Target, single-stranded DNA-binding protein from Thermoflexus sp.: MTDDGGVRFPSNLDVKAGRIVGDDARAFRTRSGGIRIAFRIAVPRAGGQPPKRDRSGKPLPYDFFTVVAYGERWLSLLPRLKRGSKVLVMGWTQSRDLDDGRVVVETVAERIAVLDTGSLDHPPPPAEMARIEEE

Starting nanobody, numbered sequentially along the chain: QVQLQESGGGLVQAGGSLRLSCAASGRTSSIEVVGWFRQAPGKEREFVAAIYLALRDTNYADSVKGRFTISRDNAKNTVYLQMNSLKPEDTAVYYCAADKDISSTDDWDYWGQGTQVTVSS

The two are predicted to dock like this:
Amino acid sequence: MTDDGGVRFPSNLDVKAGRIVGDDARAFRTRSGGIRIAFRIAVPRAGGQPPKRDRSGKPLPYDFFTVVAYGERWLSLLPRLKRGSKVLVMGWTQSRDLDDGRVVVETVAERIAVLDTGSLDHPPPPAEMARIEEE
Amino acid sequence: QVQLQESGGGLVQAGGSLRLSCAASGRTSSIEVVGWFRQAPGKEREFVAAIYLALRDTNYADSVKGRFTISRDNAKNTVYLQMNSLKPEDTAVYYCAADKDISSTDDWDYWGQGTQVTVSS
Repeated sequence: MTDDGGVRFPSNLDVKAGRIVGDDARAFRTRSGGIRIAFRIAVPRAGGQPPKRDRSGKPLPYDFFTVVAYGERWLSLLPRLKRGSKVLVMGWTQSRDLDDGRVVVETVAERIAVLDTGSLDHPPPPAEMARIEEE
Repeated sequence: QVQLQESGGGLVQAGGSLRLSCAASGRTSSIEVVGWFRQAPGKEREFVAAIYLALRDTNYADSVKGRFTISRDNAKNTVYLQMNSLKPEDTAVYYCAADKDISSTDDWDYWGQGTQVTVSS
């Protein structure tokens, strides 16, 4: 048994496919010295559902999710996680209650597959592409 | 700041066509969505069409589907609304709008001044 608790069951499995929106994925150095990658994806709503509209009447046929990934192993993928890239993310959903009563919900990635980058842009040089921000 | 300028409005007979242009200037790299809205006298402003730049997707109001097409110039600073098979009920002031955050439910960030489209029967 690999987890010392017996048979492991998938109590929290989160699988999403969508395109990166807003900014390119960003890397942060955590206070403990680790690496966190973060980005946001737009996921098309399943068929048969009417599209949402905002107060201006703009159709919102997407749901939006924050994806985070922990560890230095993700830095090599970062150059492919650009605005417009289509990704398949597998992991679990994590929630945190804030002191003011808000709930933050994020998809924590275990695996990320880049399905297309959608652009003919040239990739940046690998060694200079990681911009690590401080948290 | 982003400035939006519409052009291409005018008078046209029913069944005719017009192409509206929305030219953007300023810090345009942050724009996620460009859309068209219209407002007839005495009516609420209504959504017409949108192009979601990073998603490579478009959406239309039901009343214009199949007649109107939103598109983007390869230069990426101009968005067009091709309006075909125009009807008198398409008469309105047409506004271009741009939004930095496609998930926002707030009003759009930037608006043009509008261009009049009048469709005579």

All structures and outcomes here come from computed predictions of the binding interface, not from measurements.

## Candidate 1

Q: What do I31F, V33L, D57P and D101K do to the starting nanobody?

A: Predicted affinity is much lower, and no reliable pose emerges. Proline cannot keep binder D57's hydrogen bond to target Y62, and K101 would bring positive charge near target R40 and K58. Either could contribute.

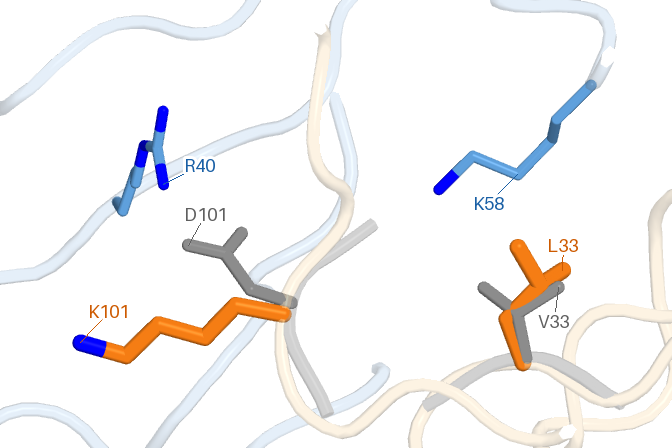
V33L and D101K laid onto the earlier pose, with old side chains gray, new ones orange, and target R40 and K58 blue. Dashes in these pictures mark polar contacts in a single prediction; a bond that most other predictions lack is treated as absent in the text.

## Candidate 2

Q: How do Y52R and R56D in CDR2 fare?

A: The pair underperforms in silico. Binder position 52 trades a hydrogen bond to target P59's backbone for a salt bridge with target D54, while R56D removes a like charge near target R19 but loses target G118. The pose shifts and binder D99's salt bridge to target K58 breaks, so the losses may outweigh the gains.

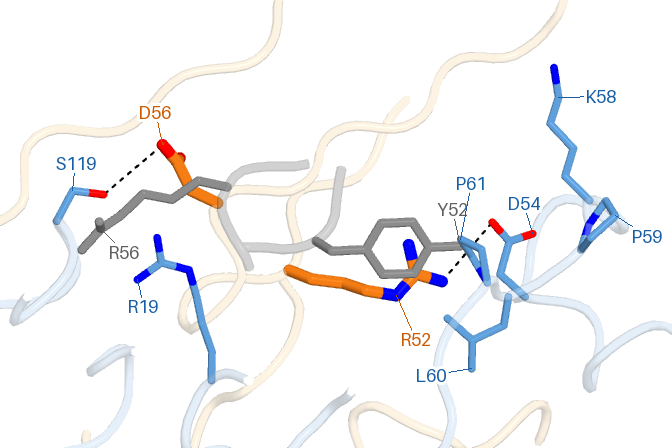
R56D and Y52R among target R19, D54 and K58 to P61.

## Candidate 3

Q: What about L55F, D57Y, T105I and D106E?

A: Predicted affinity is lower. Originally, binder L55 rests against target R19, V21, A42 and Y62, and binder D106 pairs with target R55. The larger replacements may fit poorly, but the pose is too uncertain to tell.

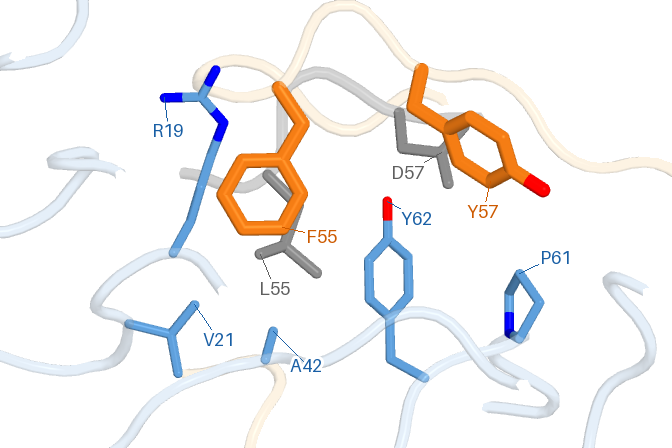
L55F and D57Y beside target R19, V21, A42 and Y62.

## Candidate 4

Q: What happens with Y52W and S103T?

A: This candidate underperforms badly in silico and cannot be placed with confidence. Both edits add bulk where the binder donates or accepts hydrogen bonds, Y52 with target P59's backbone and S103 with target R40, so crowding is plausible.

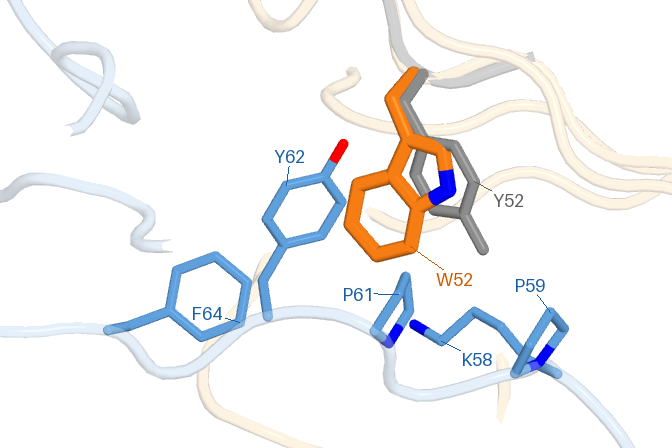
Y52W near target K58, P59, P61 and Y62.

## Candidate 5

Q: And Y52W with D101E and I102M?

A: Predicted affinity is far lower, with no dependable pose. The edits replace binder I102, which lies against target V21 and F64. Tryptophan at binder position 52 is a recurring suspect, though it is never tested alone.

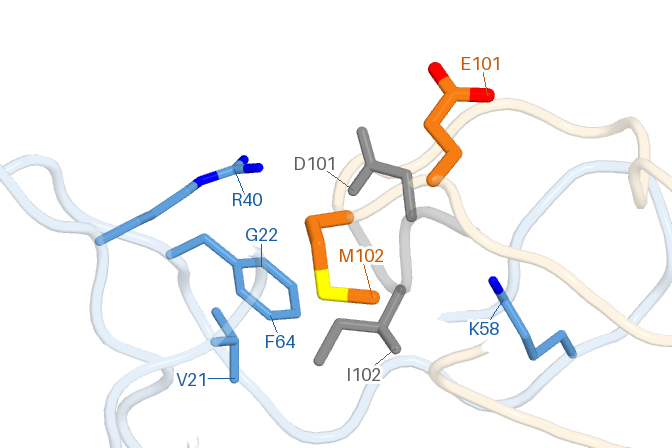
I102M and D101E laid onto the earlier pose, near target V21, R40, K58 and F64.

## Candidate 6

Q: What comes of S30G, A54Y and D106N?

A: They outperform the start in silico, giving a new running best. Where binder A54 only grazed the surface, Y54 lies against target R83, G84 and L120, suggesting that the ring fills unused space. In the shifted pose, binder G30 makes a backbone hydrogen bond to target R83, and position 106 swaps its salt bridge with target R55 for a backbone bond to target K58.

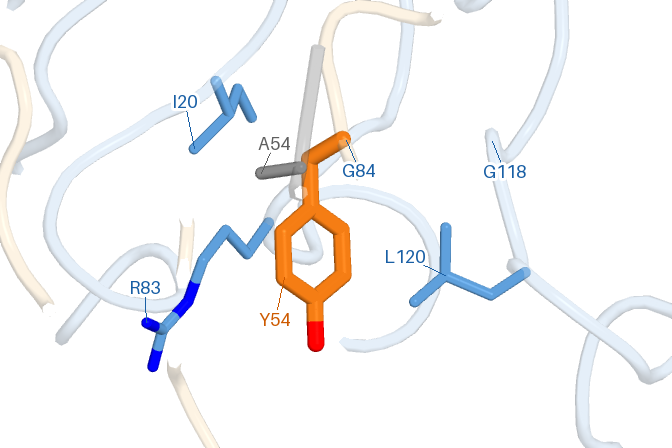
A54Y beside target R83, G84 and L120.

## Candidate 7

Q: What if the reversions Y54A and N106D accompany W108Y?

A: Predicted affinity is lower than for the running best. Alanine gives up the ring's packing, binder D106 does not regain its salt bridge, and Y108 loses tryptophan's contacts with target S56 and K58. Reduced aromatic packing is a likely cause.

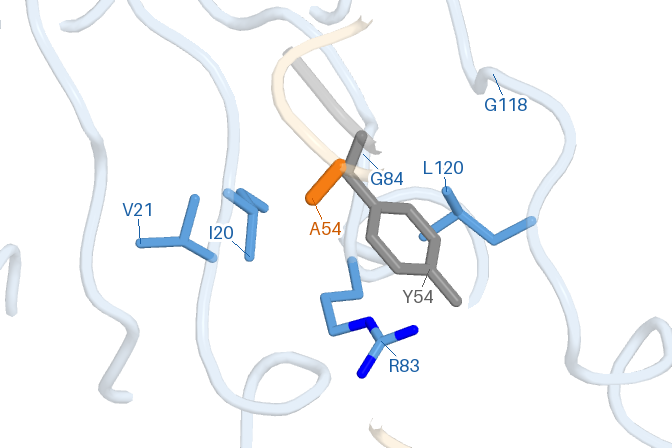
Y54A beside target V21, R83, G84 and L120.

## Candidate 8

Q: How does the binder respond to E32S, Y54S, D57Q and D99S?

A: It underperforms heavily in silico, and its pose is unresolved. Serines cannot reproduce the salt bridges from binder E32 to target R83 and binder D99 to target K58, nor binder Y54's broad packing, which may explain the drop.

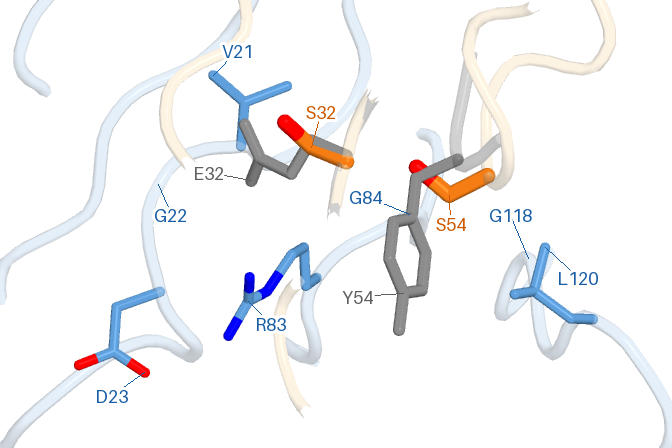
Y54S and E32S laid onto the earlier pose, near target V21, G22, R83 and G84.

## Candidate 9

Q: What is the effect of L53G and R56L?

A: Predicted affinity is much lower, and no trustworthy pose is found. Binder L53 only brushes target L120, and binder R56 sits near the like-charged target R19, so the old contacts do not explain this result.

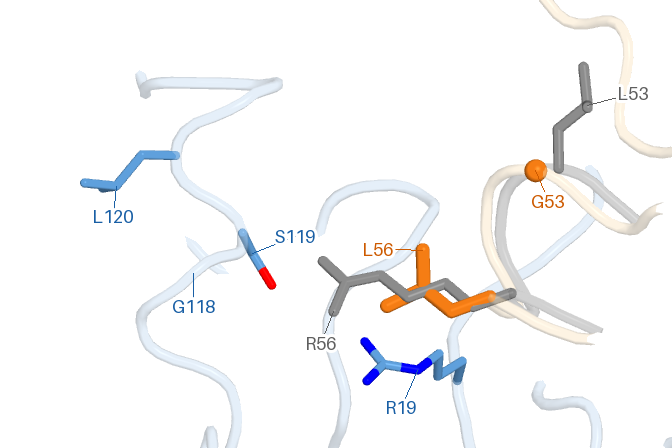
R56L and L53G near target R19 and G118 to L120.

## Candidate 10

Q: Where do L55Y and N59V lead?

A: Predicted affinity is higher, and both edits are carried forward. Binder Y55 keeps leucine's packing partners, adds target P44, and hydrogen-bonds to the backbone of target R19 and A42. Binder V59 meets target P59 and P61, whose nonpolar rings plausibly suit valine better than asparagine. The pose also shifts, bringing binder Y52 against target K58 and Y62.

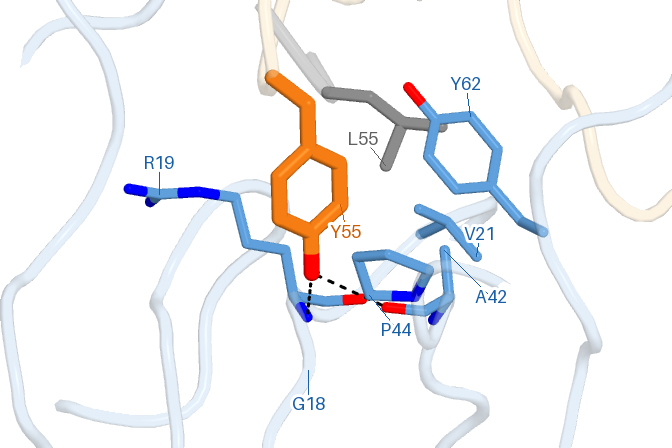
L55Y among target R19, A42, P44 and Y62.

## Candidate 11

Q: How do I31R, Y55F, R56K and D101R compare?

A: They underperform the running best by a wide margin in silico, leaving no reliable pose. Phenylalanine lacks the hydroxyl that lets binder Y55 bond to the target backbone, and added arginines may be repelled by this already basic site.

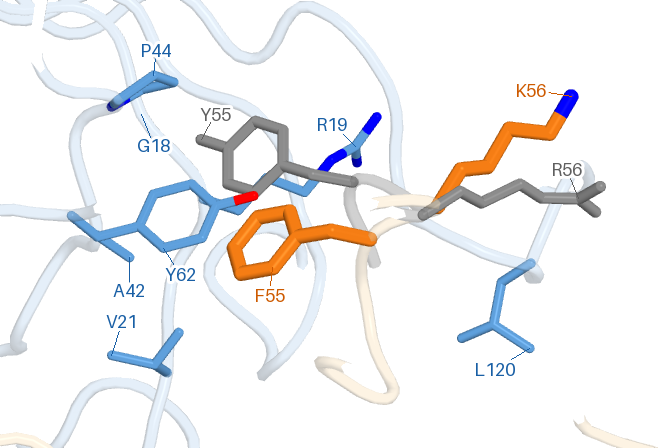
Y55F and R56K near target R19, A42, P44 and L120.

## Candidate 12

Q: What follows from Y52H and Y54L?

A: Predicted affinity is far lower. In a shifted pose, binder H52 touches target L60 and Y62 but lacks tyrosine's hydrogen bonds to target K58 and P59. Binder L54 keeps target G84 while losing V21 and R83. Both smaller side chains seem to lack the needed reach.

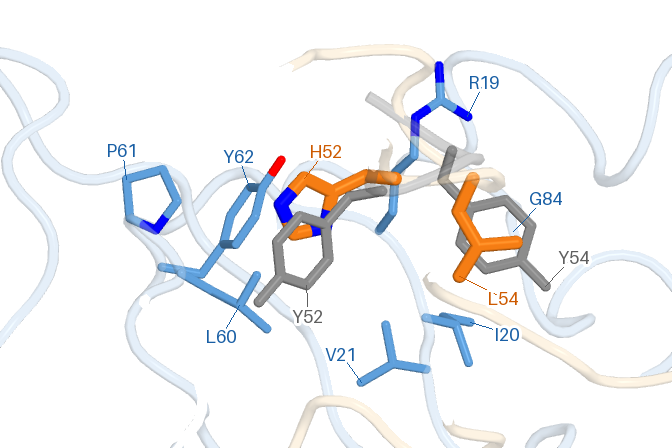
Y54L and Y52H near target V21, L60, Y62 and G84.

## Candidate 13

Q: What do S29D, G30Y, I31M and Y54F bring?

A: This candidate outperforms in silico and becomes the running best. Binder F54 still covers target V21, R83 and G84, so the hydroxyl appears dispensable here. Binder D29 adds a backbone hydrogen bond to target R83, and Y30 retains one. The new negative charge may also suit that arginine, but no edit can be credited alone.

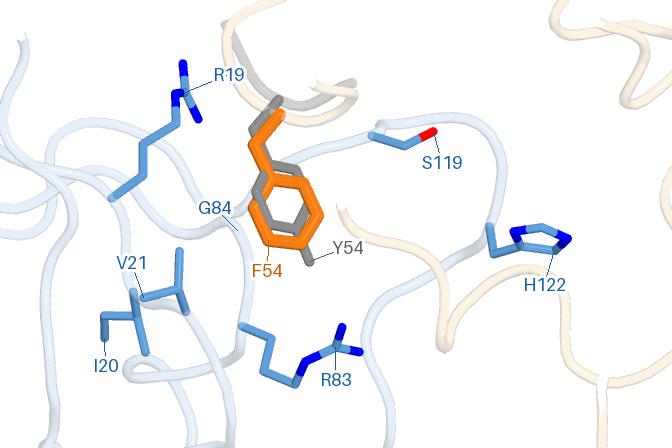
Y54F beside target V21, R83 and G84.

## Candidate 14

Q: How about Y30G, Y52L and D57L?

A: Predicted affinity is much lower, and the binder's placement is uncertain. Leucine side chains cannot supply the hydrogen bonds from binder Y52 to target K58 and P59, or from binder D57 to target Y62, a probable cost.

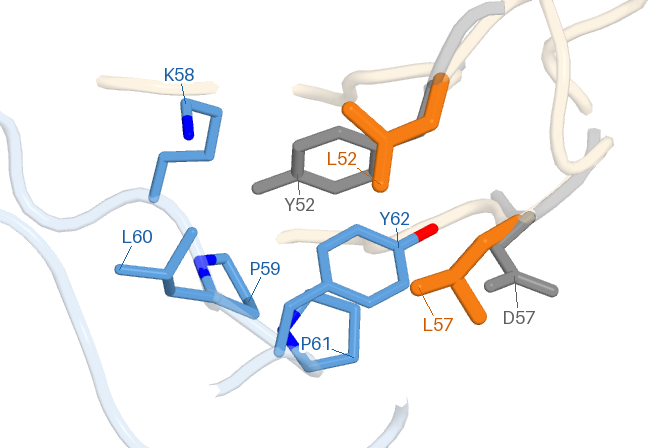
Y52L and D57L laid onto the earlier pose, along target K58 to Y62.

## Candidate 15

Q: What results from F54G, Y55L, S103G and T105D?

A: In silico, the set underperforms severely and yields no convincing pose. It removes the binder rings at 54 and 55, along with the serine that rests on target R40 and F64, probably stripping away too much contact surface.

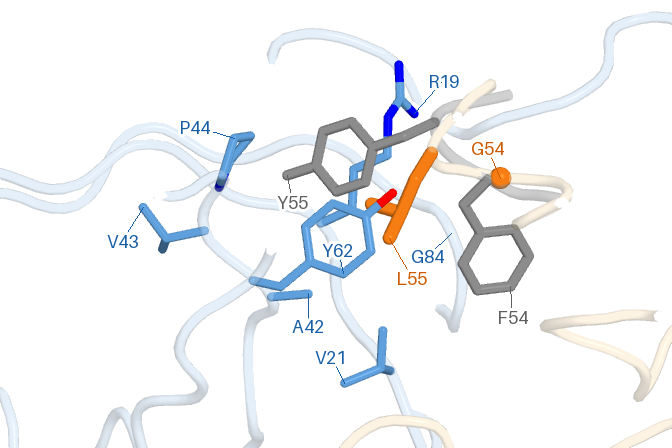
Y55L and F54G laid onto the earlier pose, near target R19, V21, A42 and G84.

## Candidate 16

Q: What changes with D57E and S103N?

A: Predicted affinity is lower. Binder E57 preserves the hydrogen bond to target Y62, while binder N103 keeps target F64 but loses R40. Binder E32 and K100 also each lose an interaction with target R83, so the longer side chains may disturb the fit farther away.

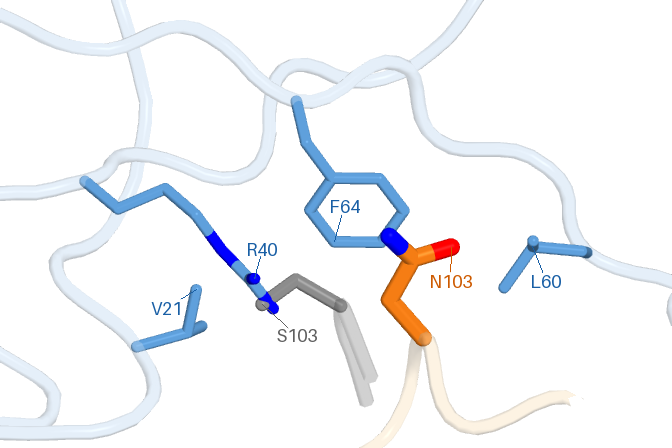
S103N near target V21, R40, L60 and F64.

## Candidate 17

Q: How do Y55L, I102L, T105D and W108F perform?

A: They underperform greatly in silico. Binder L55 loses target P44 and tyrosine's hydrogen bonds to the target backbone, and position 105 loses its backbone bond to target R55. Binder L102 and F108 still pack against the target, but CDR1's hold on target R83 loosens. The result fits a role for tyrosine at 55 without isolating it.

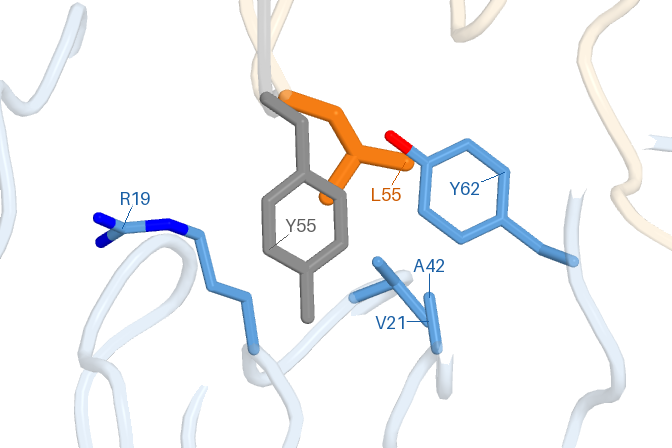
Y55L, with the old binder laid onto the new pose, near target R19, V21, A42 and Y62.

## Candidate 18

Q: What do A50Q and V59D do?

A: Predicted affinity is far lower, with no settled pose. Aspartate would put a charge where binder V59 meets target P59 and P61, and glutamine may crowd the space beside target K58.

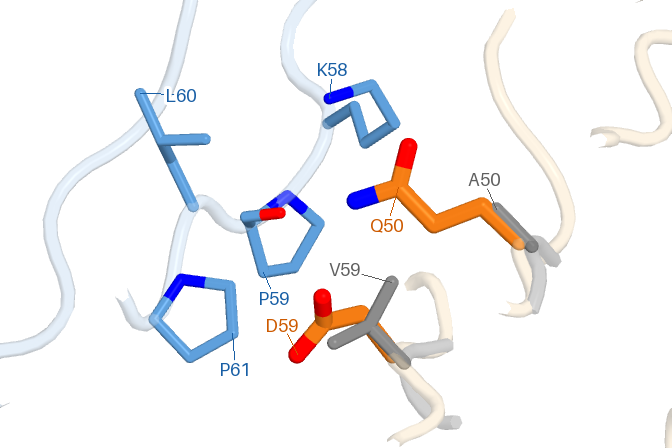
V59D and A50Q laid onto the earlier pose, along target K58 to P61.

## What the target wants

The overall best is candidate 13, which carries S29D, S30Y, I31M, A54F, L55Y, N59V and D106N relative to the start. Its predicted affinity is far higher than the starting nanobody's, and its interface is modelled with confidence.

Its sequence: QVQLQESGGGLVQAGGSLRLSCAASGRTDYMEVVGWFRQAPGKEREFVAAIYLFYRDTVYADSVKGRFTISRDNAKNTVYLQMNSLKPEDTAVYYCAADKDISSTNDWDYWGQGTQVTVSS

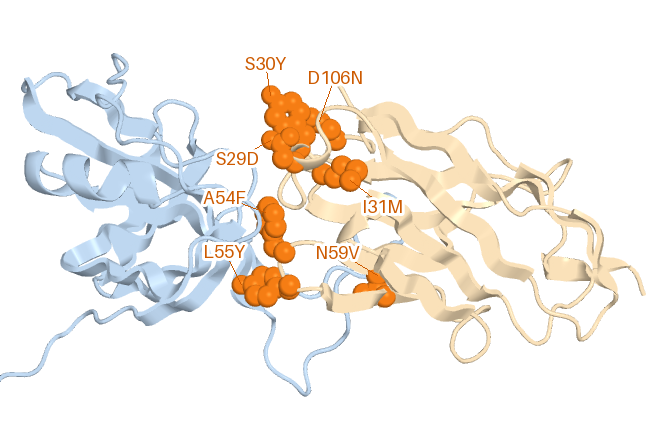
The whole final complex, with the target pale blue, the binder pale orange and side chains that differ from the start as orange spheres.

The predictions favor an aromatic CDR2: tyrosine at 52 to hydrogen-bond with target K58 and P59, phenylalanine or tyrosine at 54 to cover target R83 and G84, and tyrosine at 55 to reach the backbone of target R19 and A42. Beside these, they favor aspartate at 57 for target Y62 and a small nonpolar residue at 59 for the target's prolines.

Elsewhere, the favored design meets target R83 with binder E32 and the CDR1 backbone, covers target F64 with binder I102 and S103, and rests binder W108 on target K58.

Because edits always come in groups, these preferences are inferences. The predictions argue against adding positive charge near this basic site, shrinking the CDR2 rings, replacing binder Y52 or D57, and putting a charge at binder position 59.